User: The target is the IrrE N-terminal-like domain-containing protein from Flavobacteriales.

Target sequence: MSISKNVVDSTKTFIERNKNSFKSYPINIEEIARNERINIVEHEFNDEASGILVISDENITIGVDKNSGNERKRFTIAHELGHYVLHNERSNMFVDKVFFRKKSDGYTSKEEKIEREANYFAANILMPEKLIFQAVSNLTCDLYEDETVSKLAKDFNVSSSAMLYRLINLGVL

Starting binder: SKDKKERIKKIKKLLKQMKRIKKKLKKKYDNGEAQVFDFFYNDDDDEEDEDLEEFRKLRREIKEILKKL

Structure prediction before any mutation:
């Protein structure tokens, strides 16, 4: 099932609204959260969740697992931000169960769609198409070398698997 | 030479395999399958997507043959 036009347009609008934070890589996701008046807190989730979004009348808070690595924290923030931007009217509280629902766990069709949309948002925020093409155009090495993909992943502060998928998806590989 | 012709034939076979796996991976990413989601969260996990692992293997094999040409 493809990503809806509404999700694509909302993601583009969000990037334009924060365009000063998308001029260079790696993306400063914490700066973007600050621009959106969103608090980020770290907490020990003891493997029960990777992230949480809480929306109240007074503030908006993204919680991340204190024990997560840097790339995972960044993706978690972007993912919860996706829920804020795309799914705000559905719930005031989101708890991501990714660590408790491995690839074989079944979400309902609606839950899968919501999580898929948040993942789409996170990938586009952390690995923006324009910046990816810019980074690729500046390469002096063969893009098919594993070292080159690892370097791009490091430059964007994402996992090598995430970068490899992004490059395939964008038609670069 | 005979060895060079055999290496070129092997590369052509591997490129065809790579094209198939790239198409499969692109479909997974475009569809937002849960397996893609796991990759964004698990940088060094024990259970990488089998299709992504195959893609990495094919890239390495092609690279090794090209070094010998």
């Amino acid at each position: 099932m493809s990503i809806s036009k509404n999700v694509v347009d909302s993601t583009k609008t969000f990037i334009e609204r924060n365009k000063n934070s998308f001029k260079s890589y790696p993306i400063n996701i914490e700066e973007i959260a600050r621009n959106e008046r969103i608090n980020i807190v770290e907490h020990e989730f003891n493997d029960e969740a990777s992230g949480i979004l809480v929306i109240s009348d007074e503030n908006i808070t993204i919680g991340v697992d204190k024990n997560s690595g840097n790339e995972r924290k960044r993706f978690t923030i972007a993912h919860e931000l996706g829920h804020y931007v795309l799914h705000n009217e559905r719930s005031n509280m989101f708890v991501d169960k990714v660590f408790f629902r491995k690839k074989s766990d079944g979400y309902t069709s609606k839950e899968e769609k919501i999580e898929r949309e948040a993942n789409y948002f996170a990938a586009n925020i952390l690995m923006p198409e324009k910046l990816i093409f810019q980074a690729v155009s500046n390469l002096t090495c063969d893009l098919y070398e594993d070292e080159t993909v690892s370097k791009l992943a490091k430059d964007f502060n994402v996992s090598s698997s995430a970068m490899l998928y992004r490059l395939i998806n964008l038609g670069v590989l | 030479s005979k060895d060079k012709k055999e290496r070129i034939k092997k590369i052509k076979k591997l490129l065809k395999q790579m094209k198939r796996i790239k198409k499969k991976l692109k479909k997974k990413y475009d569809n937002g399958e849960a397996q893609v989601f796991d990759f964004f969260y698990n940088d060094d996990d024990d259970e990488e997507d089998e299709d992504l692992e195959e893609f990495r293997k094919l890239r390495r094999e092609i690279k090794e043959i090209l070094k010998k040409l």

All structures and outcomes here are computed predictions, not measurements.

The first candidate changes the binder by G32->N, F37->R and L52->T. G32 grazes target R116, F37 rests on target F75 and N119, and L52 on target S161, L164 and Y165. What happens?

Reply: It underperforms in silico, and no reliable pose emerges. Making two hydrophobic contact residues polar may be the cost. The start remains the working design.

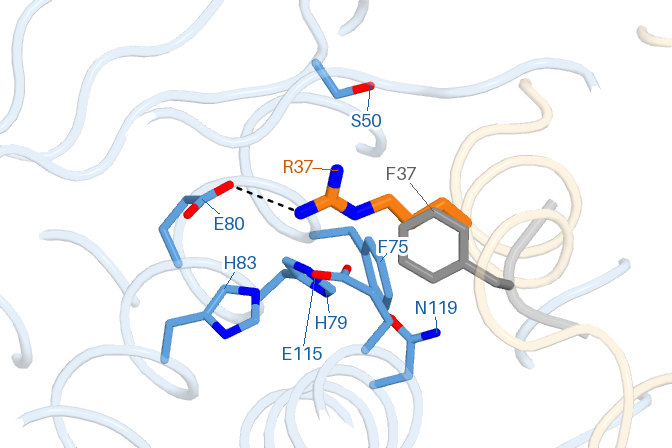
F37->R near target F75 and N119, with the old side chain gray, the new one orange and target residues blue. Here and below, any dashes link polar atoms that lie close in one sampled model; the text counts only contacts that most of the models share.

User: What about Y29->L, D30->I and R59->D? Y29 lies against target Y165, R166 and N169, and D30 hydrogen-bonds to N169. R59 bonds to the target's L143 and Y144 backbone and pairs with D146.

Reply: The calculation disfavors this, leaving the placement uncertain. One plausible reason is that aspartate at 59 would repel target D146.

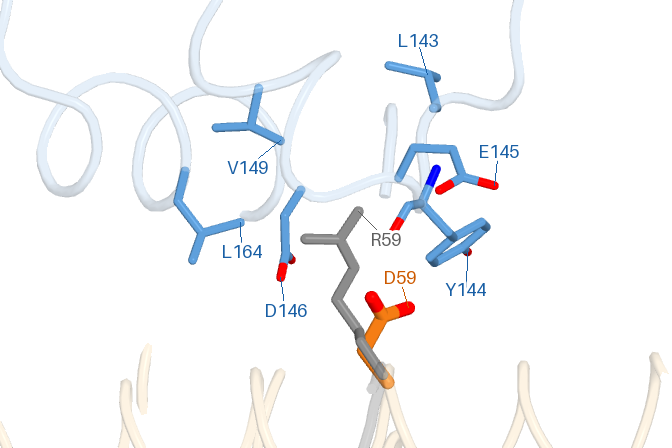
R59->D near target L143, Y144 and D146.

User: And K26->R, F37->R and Y41->I? K26 bonds to the backbone of target N169. F37 covers target F75 and N119, while Y41 touches target F75 and F99 and bonds through its backbone to R72.

Reply: The score is about level, so the working design stays. The binder shifts: R26 bonds to the target's I168 backbone, while R37 and I41 only skim target K102 and S159. Binder V36 moves onto F75 and F99, perhaps compensating for the lost rings.

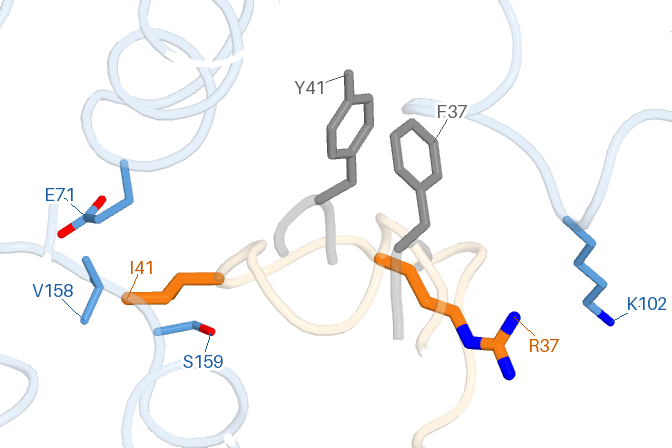
Y41->I and F37->R near target K102 and S159, with the old binder laid onto the new pose.

User: How do D43->N, R59->K and K63->Y fare? Loop residue D43 has no lasting partner. In helix 3, R59 engages target L143, Y144 and D146, and K63 pairs with target E145.

Reply: The modelled interaction gets much stronger, making this the working design. K59 keeps the arginine's bonds and adds target L173, Y63 spreads over target D142, Y144 and E145, and N43 stays free. Broader packing on this loop probably helps, though no change is isolated.

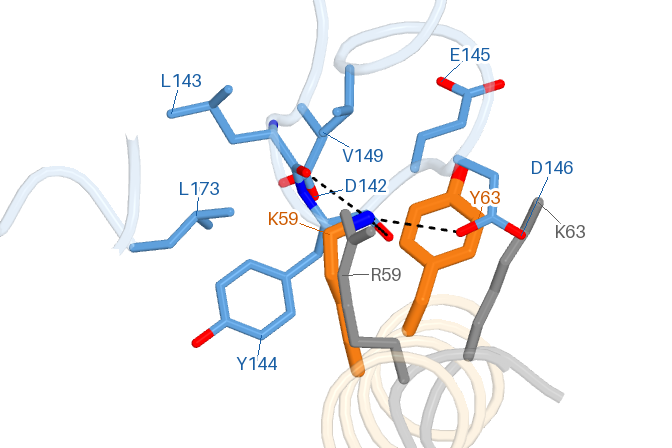
R59->K and K63->Y near target D142, Y144, E145 and D146.

User: Next come F39->A, L66->R and K68->Q. F39's backbone bonds to target S159; the other two make no consistent contact.

Reply: This is computed to be favorable, and all three carry forward. A39 retains the backbone bond and Q68 remains unengaged. R66 forms a salt bridge with target D142 and leans on Y144, suggesting that positive charge suits this acidic loop.

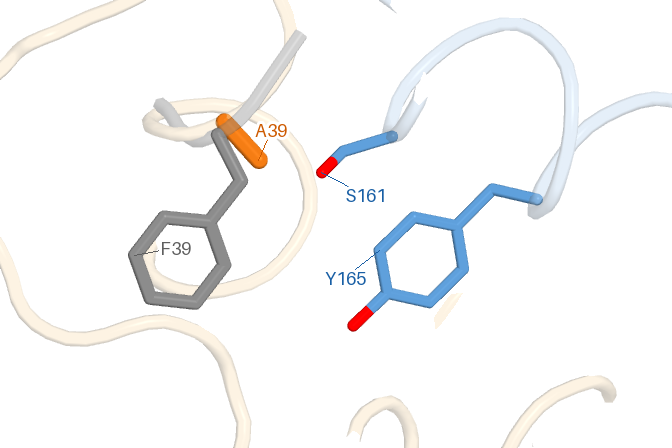
F39->A near target S161 and Y165.

User: What of K22->R and Y29->W in helix 1? K22 touches target I168 and L173, bonding to the latter's backbone. Y29 meets target Y165 and N169.

Reply: The pair is superior by the score and joins the working design. R22 keeps the L173 bond, while W29 adds target A123 and R166. The larger ring likely fills the space between target helices better.

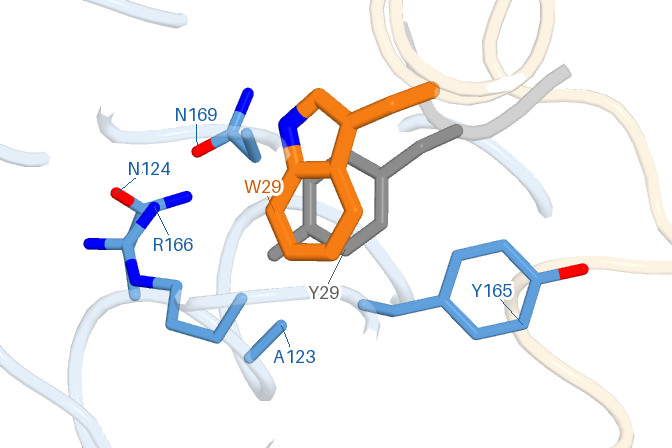
Y29->W near target A123, Y165, R166 and N169.

User: Consider L25->P, F37->L and I62->R. L25 sits against target Y165 and I168, F37 against N119, and I62 against Y144.

Reply: It underperforms badly in silico, with no dependable pose. Proline may disrupt helix 1, although the other changes could contribute.

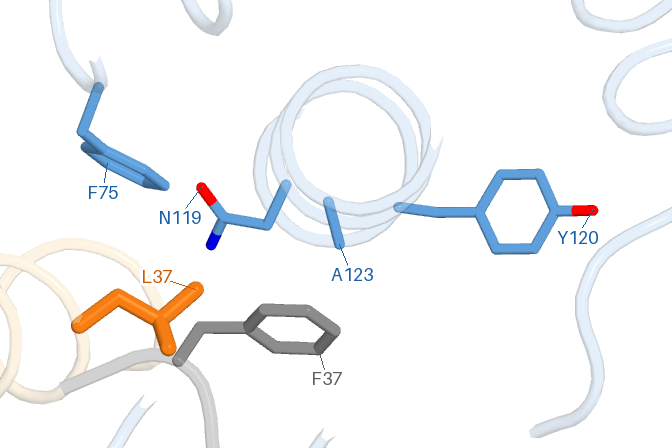
F37->L near target F75 and N119.

User: How about the loop changes G32->M and N42->H? G32 brushes target R116, and N42's backbone bonds to target R72.

Reply: The score hardly moves, and neither is kept. M32 reaches target I3, R116, N119 and Y120, but H42 loses R72 and only grazes target S159. Gain and loss may cancel.

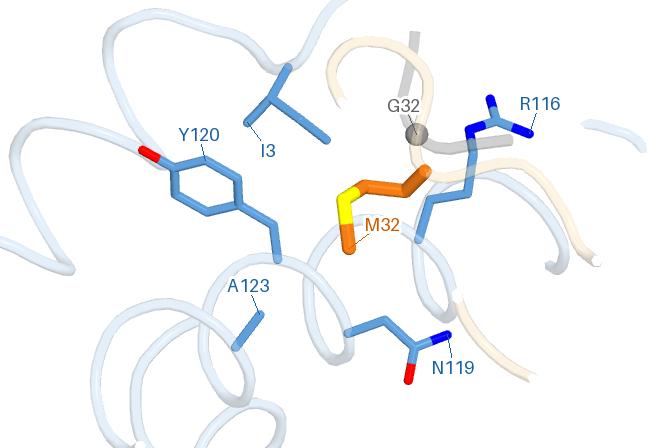
G32->M near target I3, R116, N119 and Y120.

User: And V36->I, F40->Y and Y63->T? V36 touches target Y165; F40 nestles among target F75, A123, M127 and A162; Y63 covers target D142, Y144 and E145.

Reply: The modelled interaction gets weaker. I36 and Y40 keep the same partners, while T63 bonds to the Y144 backbone and touches E145 but loses D142. Reduced coverage there, or a hydroxyl in the nonpolar pocket around 40, could be responsible.

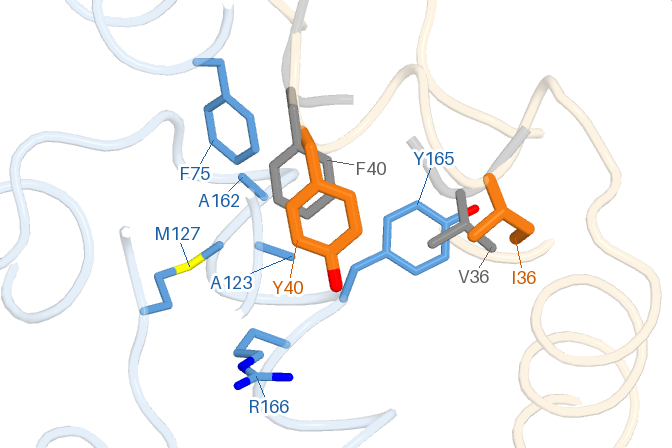
F40->Y and V36->I near target F75, A123, M127 and Y165.

User: What about K28->A, G32->M and F40->M? K28 has no regular partner, G32 skims target R116, and F40 occupies that same pocket.

Reply: The calculation favors this candidate, which becomes the working design. A28 stays free, M32 lies along target R116, N119 and Y120, and M40 retains F75 and A123. Binder N42 bonds to target R72 here, so M32's packing may pay off when that bond survives, though the other changes could share the credit.

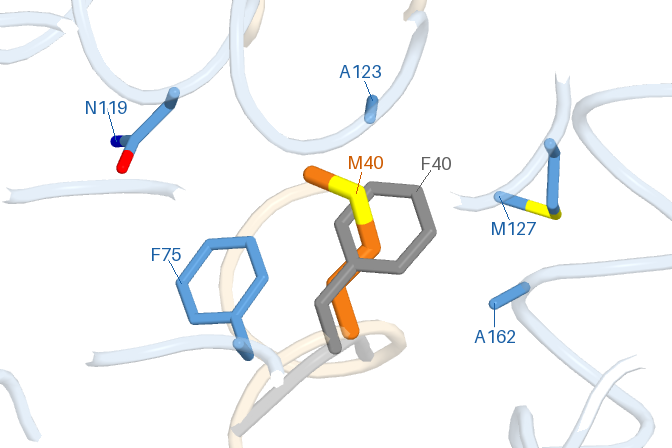
F40->M near target F75 and A123.

User: Now take K26->Q, Y41->K and E48->D. K26 grazes target I168. Y41 contacts target S50, R72, F75 and V98, and E48 hydrogen-bonds to target S161.

Reply: It is far inferior by the score, and the pose is unresolved. Lysine at 41 would replace a well-packed ring with positive charge beside target R72, a possible cause.

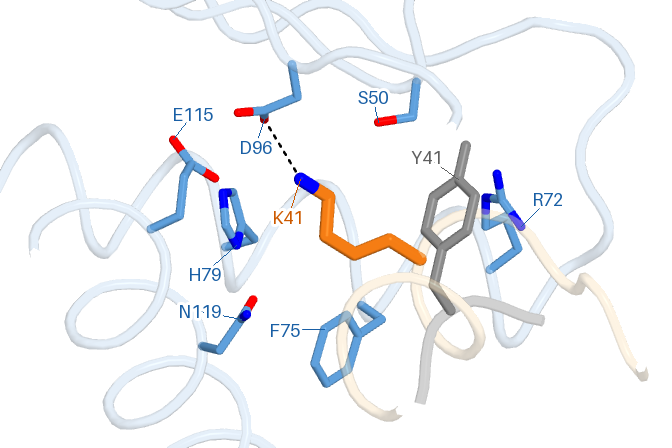
Y41->K near target S50, R72 and F75.

User: What if Y41->K comes with D49->S instead? Y41 has those same partners, and D49 lightly touches target Y165.

Reply: This is computed to be strongly unfavorable, again without a trustworthy pose. Suspicion falls on the shared lysine. Isoleucine was tolerated earlier in a shifted pose, so charge may matter more than losing the ring.

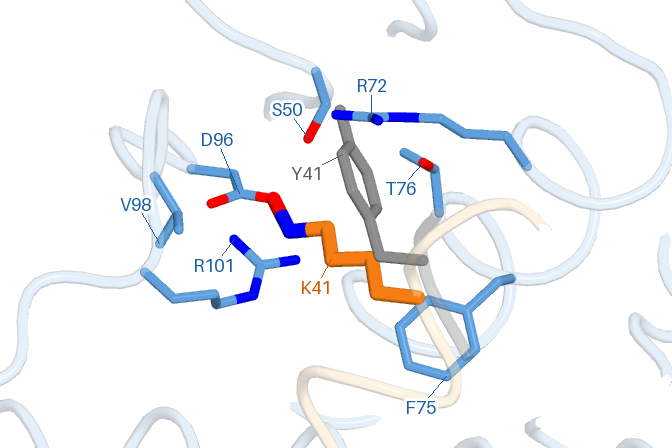
Y41->K near target S50, R72, F75 and V98.

User: And K26->Q with Q35->S? The old residues only brush target I168 and Y165, respectively.

Reply: The calculation heavily disfavors the pair and settles on no clear pose. Such faint contacts do not explain the drop.

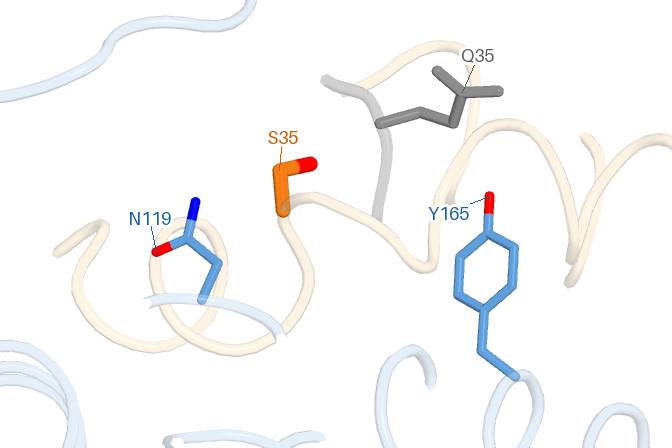
Q35->S near target N119 and Y165, with the variant laid onto the earlier design's pose.

User: How do N31->S, L52->W and R66->E do? N31 skims target M1, S2 and R116, L52 fits against target S161, L164 and Y165, and R66 pairs with target D142.

Reply: They underperform sharply in silico, with no credible placement. Tryptophan may be too bulky at 52, and glutamate at 66 would face a like charge.

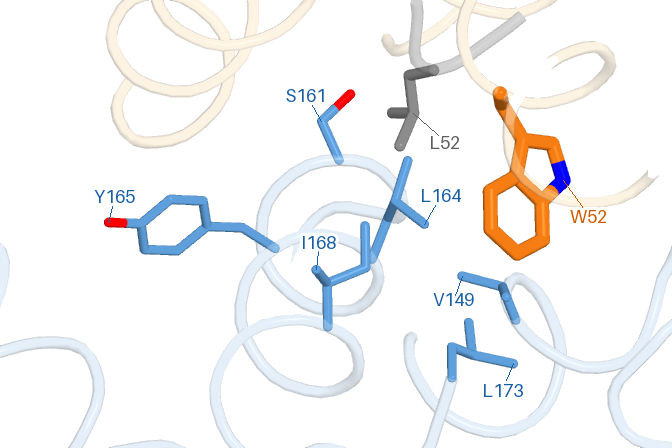
L52->W near target S161, L164 and Y165.

User: What about K26->Q with E48->D? K26 grazes target I168, and E48 bonds to target S161.

Reply: The modelled interaction gets much weaker. The binder shifts, neither new residue holds a contact, and binder L25 and W29 lose some packing. Aspartate may be too short to reach S161. Still, every candidate carrying Q26 falls steeply, so it is also suspect, though never tested alone.

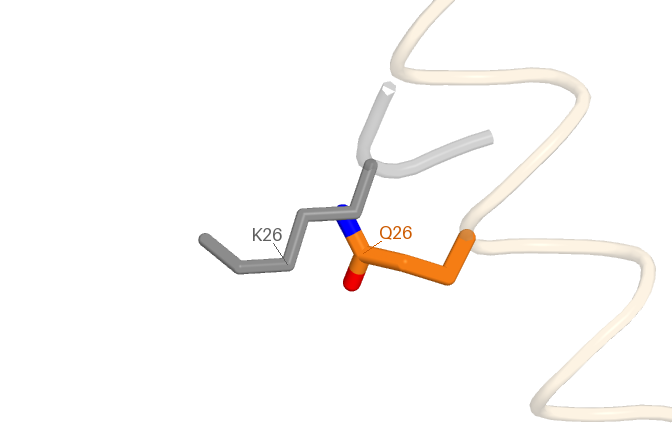
K26->Q, with the old binder laid onto the new pose and no target residue close enough to draw.

User: Consider Q35->N, L52->I and Y63->Q. Q35 brushes target Y165, L52 meets target S161, L164 and Y165, and Y63 covers target D142, Y144 and E145.

Reply: This candidate is inferior by the score. N35 still skims Y165, I52 loses S161, and Q63 hydrogen-bonds to D142 and E145. As with threonine, polar bonds may not make up for tyrosine's broad face.

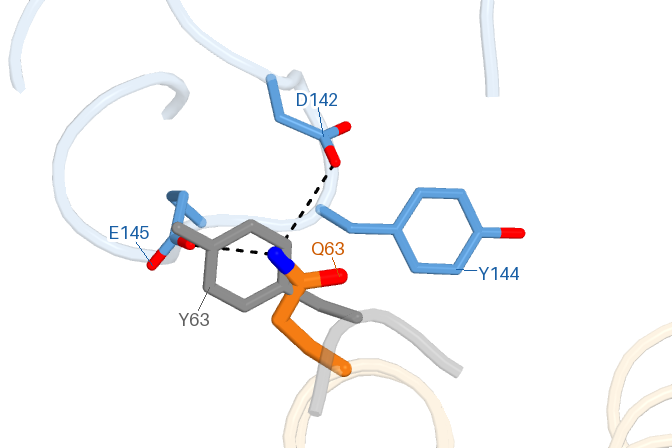
Y63->Q near target D142, Y144 and E145.

User: And M18->Y, R56->H and R66->M? M18 rests on target Y144, R56 bonds to target S160 and touches L164, and R66 engages target D142 and Y144.

Reply: The result is computed to be highly unfavorable. Y18 only grazes target Y144 and L173, H56 keeps just L164, and M66 disengages. Losing both arginines' polar bonds probably contributes.

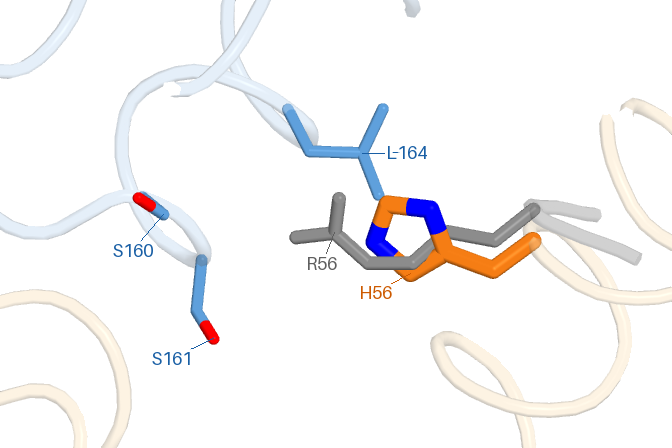
R56->H near target S160 and L164.

User: Which design is best overall, and what does this target want?

Reply: The best is the working design completed by K28->A, G32->M and F40->M, far superior to the start by the score and with a confidently predicted interface.

Final binder: SKDKKERIKKIKKLLKQMKRIRKKLKKAWDNMEAQVFDAMYNNDDDEEDEDLEEFRKLKREIYEIRKQL

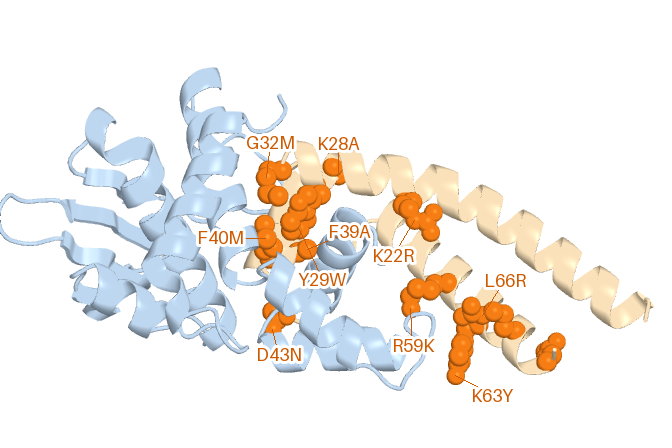
The final complex, target pale blue and binder pale orange, with side chains that differ from the start as orange spheres.

Since changes come in groups, individual roles are inferred. The predictions favor hydrophobic coverage of the target's L164, Y165 and I168 by binder L25, W29, V36, L52 and F55. Binder F37, M40 and Y41 gather around target F75, with M32 reaching Y120 nearby.

Along the target's acidic stretch from D142 to D146, they favor positive side chains at binder 59 and 66 and an aromatic ring at 63. Long polar side chains at binder 22, 48 and 56 reach target L173, S161 and S160.

The calculations argue against acids at binder 59 or 66, smaller polar residues at 63, proline at 25, glutamine at 26, lysine at 41, and replacing leucine at 52.